Substitutions in a minibinder against a CENP-V/GFA domain protein

The target was a CENP-V/GFA domain-containing protein from Gammaproteobacteria, possibly a single domain of a longer chain. The site spanned strands and loops, with aromatic and aliphatic side chains bordered by polar and charged ones.

Target sequence: MTAITGSCVCQAVKFSVEDQFLYAGYCHCSLCRKASGAAGTAIGGIQADKFRVLSGQAQIKRFVRSAESVTCFCTNCGSTLFGEKPASGLIHVRYGALDSSPSLRPQAHMHVASKPDWYEITDTLPQFSEFPPM

Starting minibinder, 90 residues: VDDDKLSDSIIRFMFVQLVEMLVQLKDEEYKKDGEKLKESSEKFRRRYRRLKRLLKKRGLFSDEIDEALREFLKNGDKKKFYDYAIKLLR

Modelled complex:
């Protein structure tokens, strides 16, 4: 199995995942937008045992949003890198933090009802106003 | 979106969403917030019903999923439901 690495802007945090994402999509919810400073973010979900922090553990800050949603970012440069879903045993990796492309590409846009009007989706992927079904 | 055109990725997102909704339902029950609990329960039931239909169409549904959900709702044990979700959609 091929390993894919990811890192923050300052390179203090480095991690790896196996190229075996279970699902991937673009999230446009307001929390994802504010956490990334973007119109939305591409996220892939993977089992926690296929994800490993390689270096910089001390620079990773956990922001607990709820019991099943934790956002992890670099304290030195602010890069949002991955999220944790503890009850599910999953890591939600921010695709923008990956150093190379995973084989599973984003398959849909989620929470499009929260997408800012200054950003236009130009691909043909399915769009969901919240999370399926609309 | 036509259920038959939903990818395995999207179905897996639905499982993950259901786990998060179950966590929210237990929190609302613990806080005894009746209006929120009623609204969240209706939304959860609707989405679980759709997921079951999708799994049955693909020959992936089993009663073990319903049993795992009942255990989660009864005593808060999320592991069995999560394990079935991940195994069934690999």
């Amino acid at each position: 199995m091929t390993a894919i690495t990811g890192s923050c802007v300052c390179q203090a945090v480095k991690f790896s995942v196996e190229d075996q994402f279970l699902y991937a999509g673009y999230c446009h919810c307001s929390l994802c937008r504010k956490a990334s400073g973007a119109a939305g973010t591409a996220i892939g979900g993977i089992q926690a045992d296929k994800f490993r922090v390689l270096s910089g553990q001390a620079q990773i800050k956990r922001f607990v949003r709820s019991a099943e949603s934790v956002t992890c970012f670099c304290t030195n440069c602010g890069s949002t890198l991955f999220g944790e879903k503890p009850a599910s045993g999953l890591i939600h990796v921010r695709y923008g933090a990956l150093d190379s492309s995973p084989s599973l590409r984003p398959q849909a846009h989620m929470h499009v009802a929260s997408k800012p009007d200054w950003y236009e989706i130009t691909d043909t992927l399915p769009q969901f106003s919240e999370f399926p079904p609309m | 979106v036509d259920d038959d055109k939903l990818s395995d990725s999207i179905i897996r997102f639905m499982f993950v969403q259901l786990v998060e909704m179950l966590v929210q339902l237990k929190d609302e029950e613990y806080k005894k917030d009746g209006e929120k609990l009623k609204e969240s329960s209706e939304k959860f039931r609707r989405r679980y019903r759709r997921l079951k239909r999708l799994l049955k169409k693909r020959g992936l549904f089993s009663d073990e999923i319903d049993e795992a959900l009942r255990e989660f709702l009864k005593n808060g044990d999320k592991k069995k439901f999560y394990d079935y979700a991940i195994k069934l959609l690999r």

All structures were predicted, and every judgment about binding was computed from their interfaces rather than measured.

In the starting model, binder helix 1 supplied most of the interface. Its Ser9, Arg12, Phe13 and Val16 gathered around target Tyr23, and its Glu20 formed a salt bridge with target Lys85. Each variant was made from and compared with the current lead, initially this design.

1. I10V shortened binder Ile10, which lay against target Ala108 and Phe128. The variant scored level with the current lead and was set aside. Valine kept target Phe128 and exchanged Ala108 for Pro132, suggesting that a smaller branched side chain could serve here.

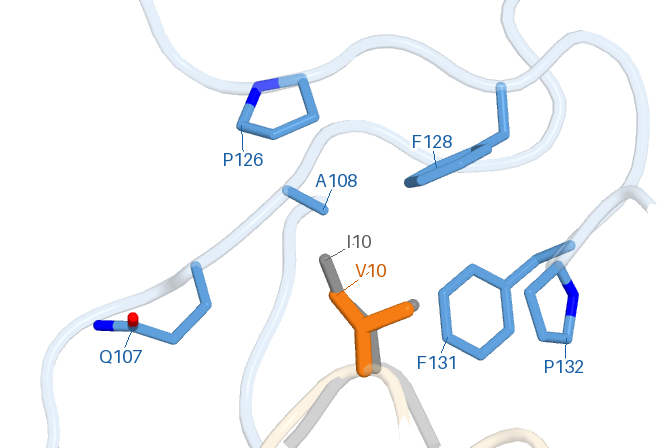
I10V near target Ala108, Phe128 and Pro132, with the old side chain gray, the new one orange and target residues blue. Here and below, any dashes link polar atoms that lie close in one sampled model; the description keeps to bonds found in a majority of the models.

2. Y82R replaced a tyrosine in binder helix 4 that only grazed target Ala87. Predicted binding was essentially unchanged, and tyrosine stayed. The arginine hydrogen-bonded to the backbone of target Pro86 and met Gly89, gains perhaps offset by the cost of ordering a flexible side chain.

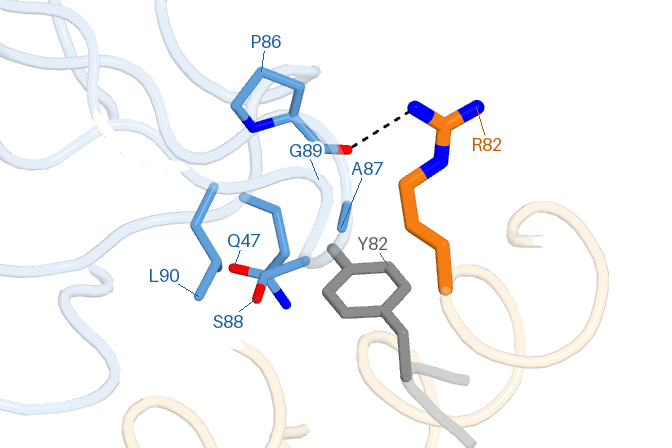
Y82R with target Pro86, Ala87 and Gly89.

3. V1L/S7F/F13L/R47L altered binder Phe13, which contacted target Tyr23, Ala24, Met110 and Phe131. Binder Val1 had touched target Phe128, Ser7 had brushed target Gln107, and Arg47 had paired with target Glu130 and met Phe131. The set was expected neither to help nor to hurt and was dropped. In a shifted pose, binder Leu13 reached target Tyr23, Phe131 and Pro132, while the other new side chains made little or no contact. Repositioning may have compensated for the losses.

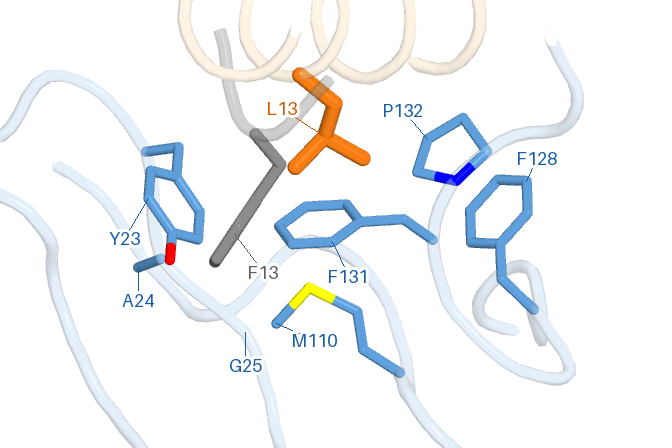
F13L with target Tyr23, Met110, Phe131 and Pro132.

4. M14Q/K43L changed binder Met14, which rested on target Phe131, and binder Lys43, which scarcely reached target Glu130. The pair scored about the same as the current lead and was not kept. Binder Gln14 lay against target Pro132 and the leucine had no stable partner, so position 14 seemed to tolerate a polar group.

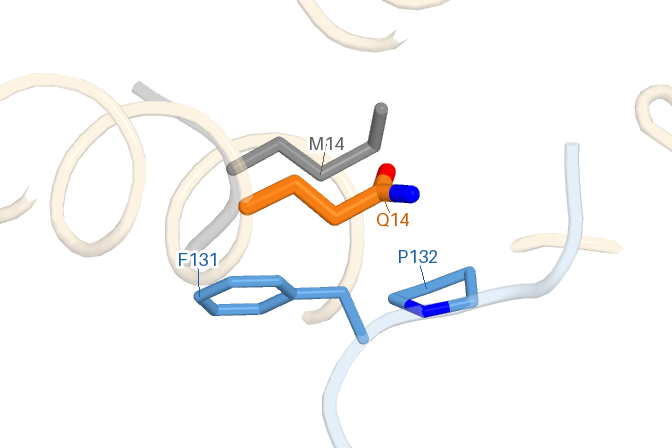
M14Q with target Phe131 and Pro132.

5. S7I/F13G replaced the binder serine near target Gln107 and removed the ring lying on target Tyr23, Ala24, Met110 and Phe131. Computed binding held steady, and the current lead remained. Neither new residue made a lasting contact, but the binder moved, bringing its Leu6, Ile10 and Arg12 onto target Pro126, Pro133 and Leu104, respectively. These contacts may have made up for the ring.

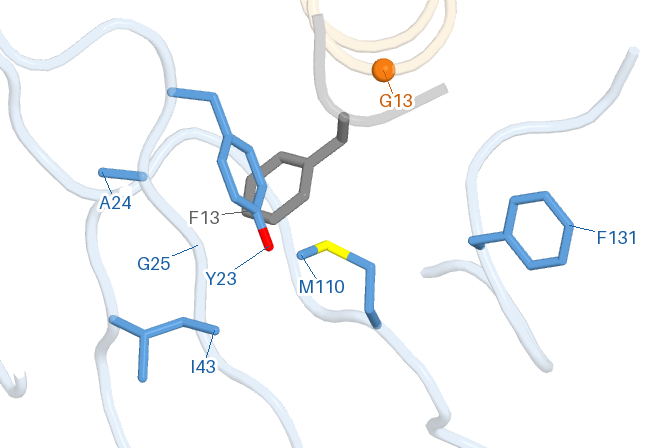
F13G with target Tyr23, Ala24, Met110 and Phe131.

6. F13Y added a hydroxyl to the same binder ring, beside target Tyr23 and Met110. It scored on a par with the current lead and was not adopted. The tyrosine retained target Tyr23, Met110 and Phe131, suggesting room for the hydroxyl but no benefit from it.

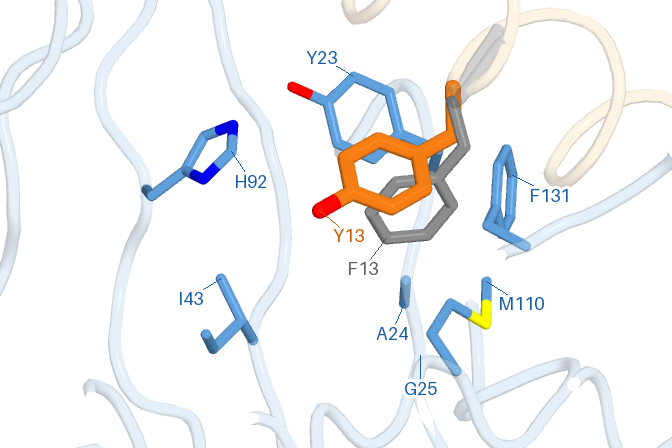
F13Y with target Tyr23, His92, Met110 and Phe131.

7. S9I/V19I enlarged two residues of binder helix 1. Ser9 had touched target Tyr23 and Gln107 and hydrogen-bonded to the Ala24 backbone, while binder Val19 had skimmed target Glu68, Ala87 and Ser88. The pair was predicted to boost binding and became the current lead. Binder Ile9 kept both packing partners without the hydrogen bond, and Ile19 settled on target Ala87. Added nonpolar contact probably helped, although neither substitution was tested alone.

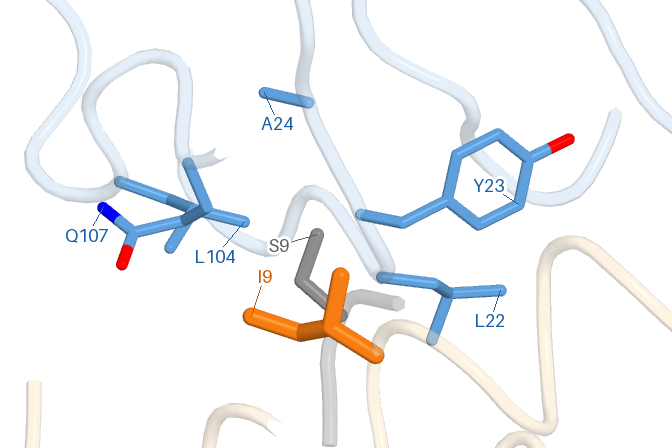
S9I with target Tyr23, Ala24 and Gln107.

8. I9V/F13M/R50H/Y82R changed binder Ile9 and Phe13, both beside target Tyr23, together with binder Arg50 and Tyr82, which touched target Pro133 and Ala87, respectively. No appreciable change in binding was predicted, and none was retained. Valine and methionine both held target Tyr23, histidine met Met134, and arginine met Ala87 and Ser88. The replacements apparently offered comparable packing.

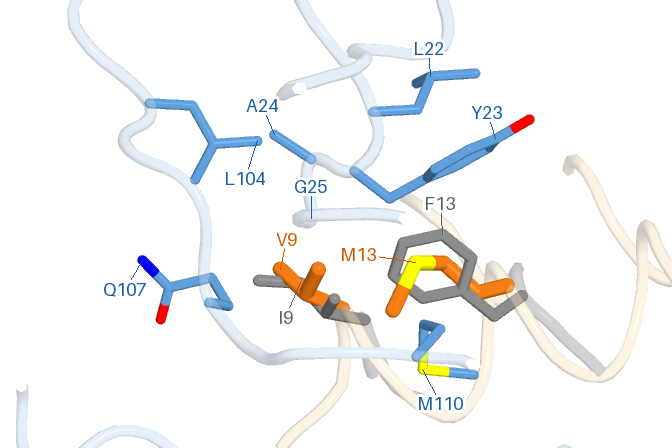
F13M and I9V with target Tyr23, Gln107 and Met110.

9. L89Y put a larger ring in place of a binder helix 4 leucine that contacted target Leu22. The variant scored level with the current lead, so leucine stayed. The tyrosine found no stable partner, and the pose shifted, with binder Ile9 leaving target Tyr23 for Pro126. Gains and losses seemed to balance.

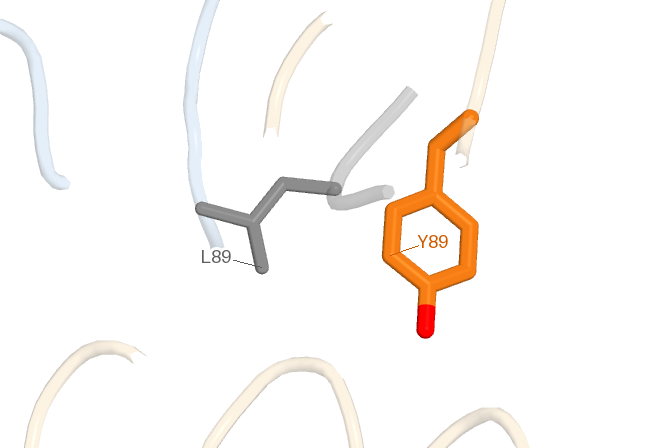
L89Y, with the old binder laid onto the new pose and no target residue near enough to draw.

10. V16I/I19M/E20S/Y82H altered binder Val16, which sat against target Tyr23, Lys85 and Leu90, and binder Glu20, the salt-bridge partner of that lysine. Binder Ile19 and Tyr82 had both touched target Ala87. The combination was expected to hurt and was discarded. The binder could not be placed reliably, leaving its contacts unknown. Loss of the charge pair or crowding at position 16 was a possible cause.

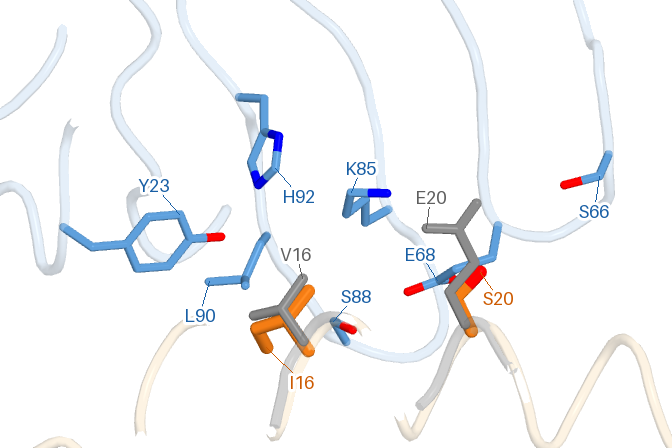
V16I and E20S laid onto the earlier design's pose, with target Tyr23, Glu68, Lys85 and Leu90.

11. I9T/I10F/I19K/E20Q replaced the binder isoleucines lying on target Tyr23 and Gln107, on Phe128 and Pro132, and on Ala87, respectively, and neutralized the glutamate paired with target Lys85. It scored far below the current lead and was dropped. No dependable binding mode emerged. Reduced hydrophobicity and a more positive surface near target Lys85 may have contributed, but the effects could not be separated.

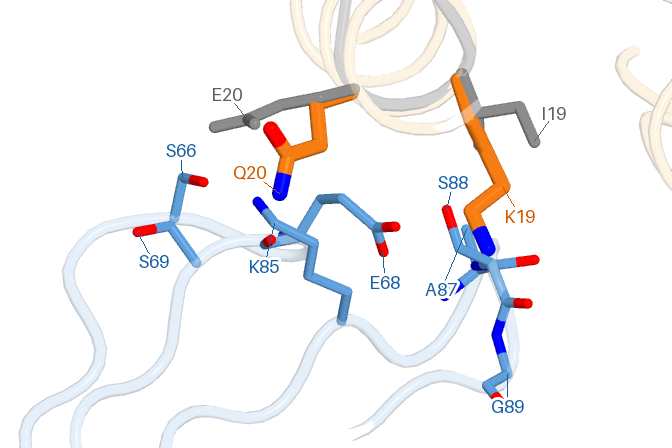
E20Q and I19K laid onto the earlier design's pose, with target Glu68, Lys85 and Ala87.

12. R12Y/V16L changed binder Arg12, which hydrogen-bonded to the target Leu22 backbone and lay along Leu22 and Tyr23, and binder Val16, next to target Tyr23, Lys85 and Leu90. The pair was predicted to diminish binding sharply and was rejected. The resulting pose was uncertain. Tyrosine may have been unable to reproduce the arginine's hydrogen bond, or leucine may have been too bulky.

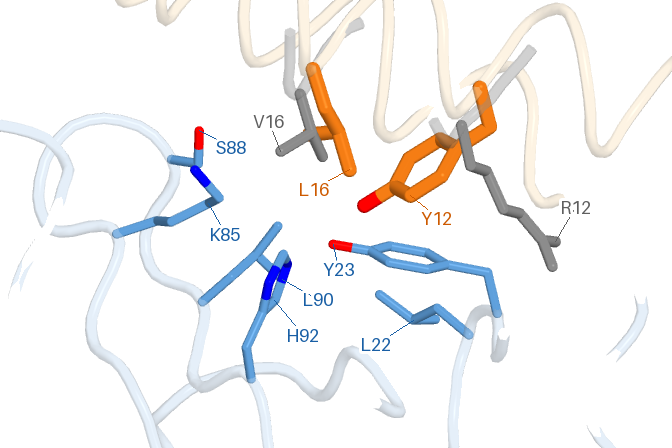
V16L and R12Y with target Leu22, Tyr23, Lys85 and Leu90.

13. V16P placed proline within binder helix 1, where valine contacted target Tyr23, Lys85 and Leu90. This variant scored above the current lead and replaced it. Proline kept target Tyr23 and Leu90 as the binder shifted, bringing its Val1 and Ile9 onto target Pro126 and its Arg12 onto target Leu104. Proline usually disrupts helices, but its compact ring or a local bend may have improved the fit. Similar shifts had been neutral earlier, so movement alone did not explain the gain.

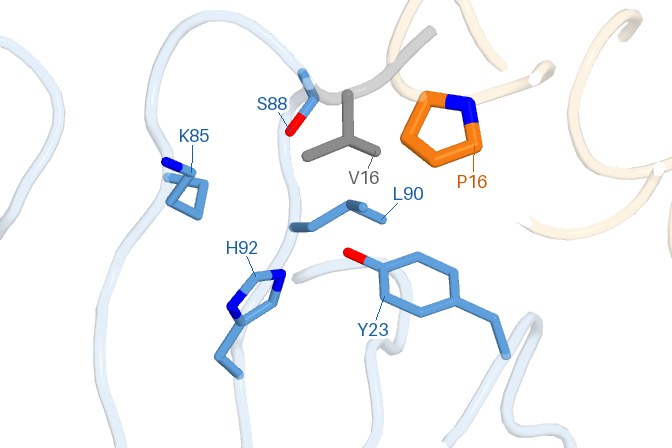
V16P with target Tyr23, Lys85 and Leu90.

14. In D27K/F61L/I86L/R90Q, only binder Ile86 had been in steady contact, with target Gln20 and Leu22. The set was expected to help and was carried forward whole. Binder Leu86 kept those partners, Lys27 formed a salt bridge with target Glu68, and the other two remained without stable contacts. The charge reversal or a better leucine fit could have been responsible, but neither was isolated.

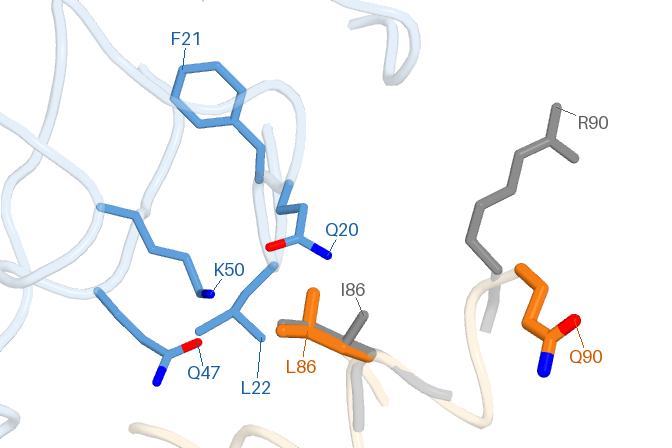
I86L and R90Q with target Gln20, Phe21 and Leu22.

15. F13L/R47K changed binder Phe13, now on target Tyr23, Met110 and Pro132, and binder Arg47, now on target Met134. It scored far below the current lead and was not kept. Leucine reached target Tyr23, Phe131 and Pro132 but lost Met110, and lysine hardly reached Met134. Binder Arg12 lost its packing on target Tyr23 and Leu104, and binder Glu20 approached the like-charged target Glu68. F13L had been tolerated in variant 3, so the ring may have mattered more in the proline-containing design, although R47K could have contributed.

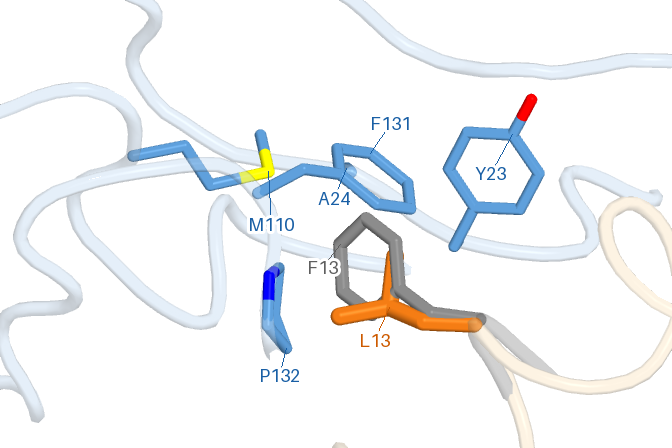
F13L with target Tyr23, Met110, Phe131 and Pro132.

16. L6F enlarged a binder leucine resting on target Pro126. The substitution was predicted to diminish binding, and leucine was retained. The ring reached both Pro126 and Phe128 of the target, but binder Arg12 left target Tyr23 and binder Arg50 lost its hydrogen bond to the target Met134 backbone. Extra local packing apparently came at a cost elsewhere.

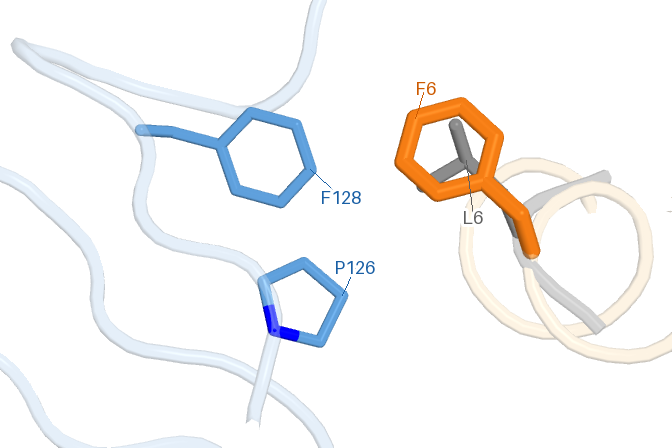
L6F with target Pro126 and Phe128.

17. K5E/K43E/R47F/K56R replaced three binder lysines lacking steady target contacts and the arginine on target Met134. Predicted binding barely moved, and the current lead stood. Among the new residues, only the phenylalanine held a target contact, again with Met134. Target Glu68 lost its salt bridge with binder Lys27 and lay close to binder Glu20, suggesting that these charge effects were modest or offset.

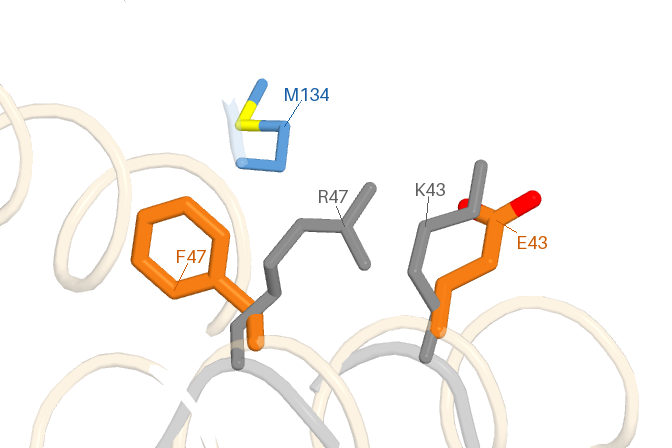
R47F and K43E with target Met134.

18. I19W/Y82S altered binder Ile19, on target Ser88, and binder Tyr82, which by now contacted target Leu22, Gln47 and Leu90 and hydrogen-bonded to the Ser88 backbone. The pair was expected to hurt greatly and was discarded. The model gave no trustworthy placement. Tryptophan may have crowded the interface, or serine may have left a gap. Arginine had been tolerated at position 82, but before the tyrosine acquired these contacts.

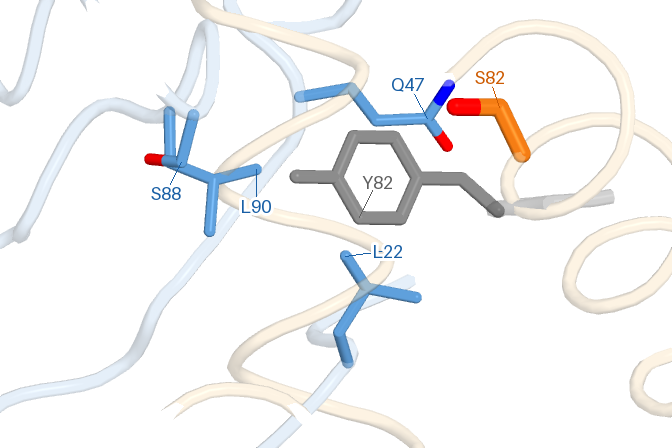
Y82S laid onto the earlier design's pose, with target Leu22, Gln47, Ser88 and Leu90.

19. S40A/R47F changed two residues of binder helix 2: Ser40, which had no stable target contact, and Arg47, on target Met134. The pair was predicted to boost binding and was adopted. Alanine made no steady contact, and phenylalanine only brushed target Pro133. Binder Ile10 gained target Phe128 and Pro133, and binder Gln17 hydrogen-bonded to the target Pro132 backbone, while binder Arg50 lost its hydrogen bonds to the target backbone. The effect was probably indirect, perhaps involving alanine's helix preference, since R47F had been part of a neutral set in variant 17.

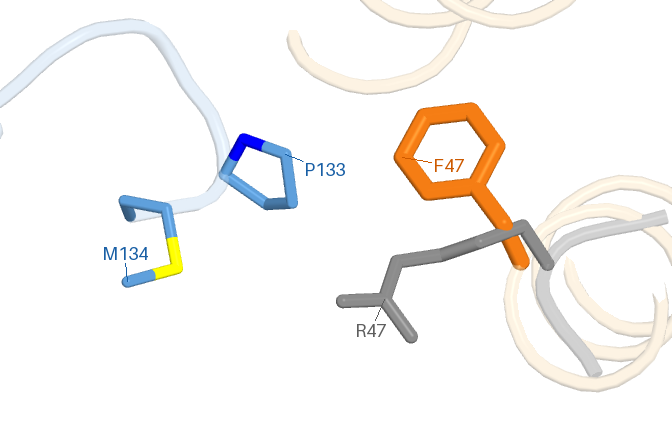
R47F with target Pro133 and Met134.

Variant 19 was the best design overall and scored far above the start, with a confidently predicted interface. It carried S9I/V16P/V19I/D27K/S40A/R47F/F61L/I86L/R90Q.

Final sequence: VDDDKLSDIIIRFMFPQLIEMLVQLKKEEYKKDGEKLKEASEKFRRFYRRLKRLLKKRGLLSDEIDEALREFLKNGDKKKFYDYALKLLQ

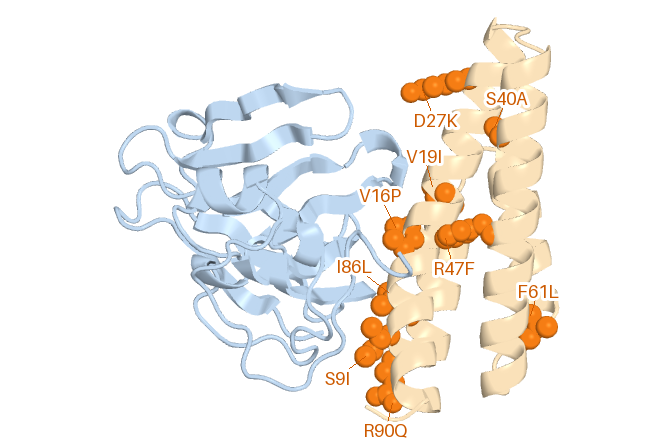
The final complex, with the target pale blue, the binder pale orange and side chains differing from the start as orange spheres.

The predictions favored a largely nonpolar face on binder helix 1, with Arg12, Phe13 and Pro16 around target Tyr23 and the arginine also bonding to the target Leu22 backbone. Proline at position 16 was the only gain traced to a single substitution. Aliphatic side chains suited binder positions 6, 9 and 10, along target Pro126 and Phe128, and position 19, beside target Ser88. From binder helix 4, an aromatic Tyr82 and an aliphatic Leu86 covered target Leu22 and its surroundings.

The predictions disfavored phenylalanine at binder position 6. Less certainly, because the substitutions came in groups, they argued against larger side chains at 16, bulky or charged ones at 19, and removal of Arg12 or Glu20. Once Pro16 was present, they favored keeping the aromatic rings at binder positions 13 and 82, although both had been replaceable in earlier designs.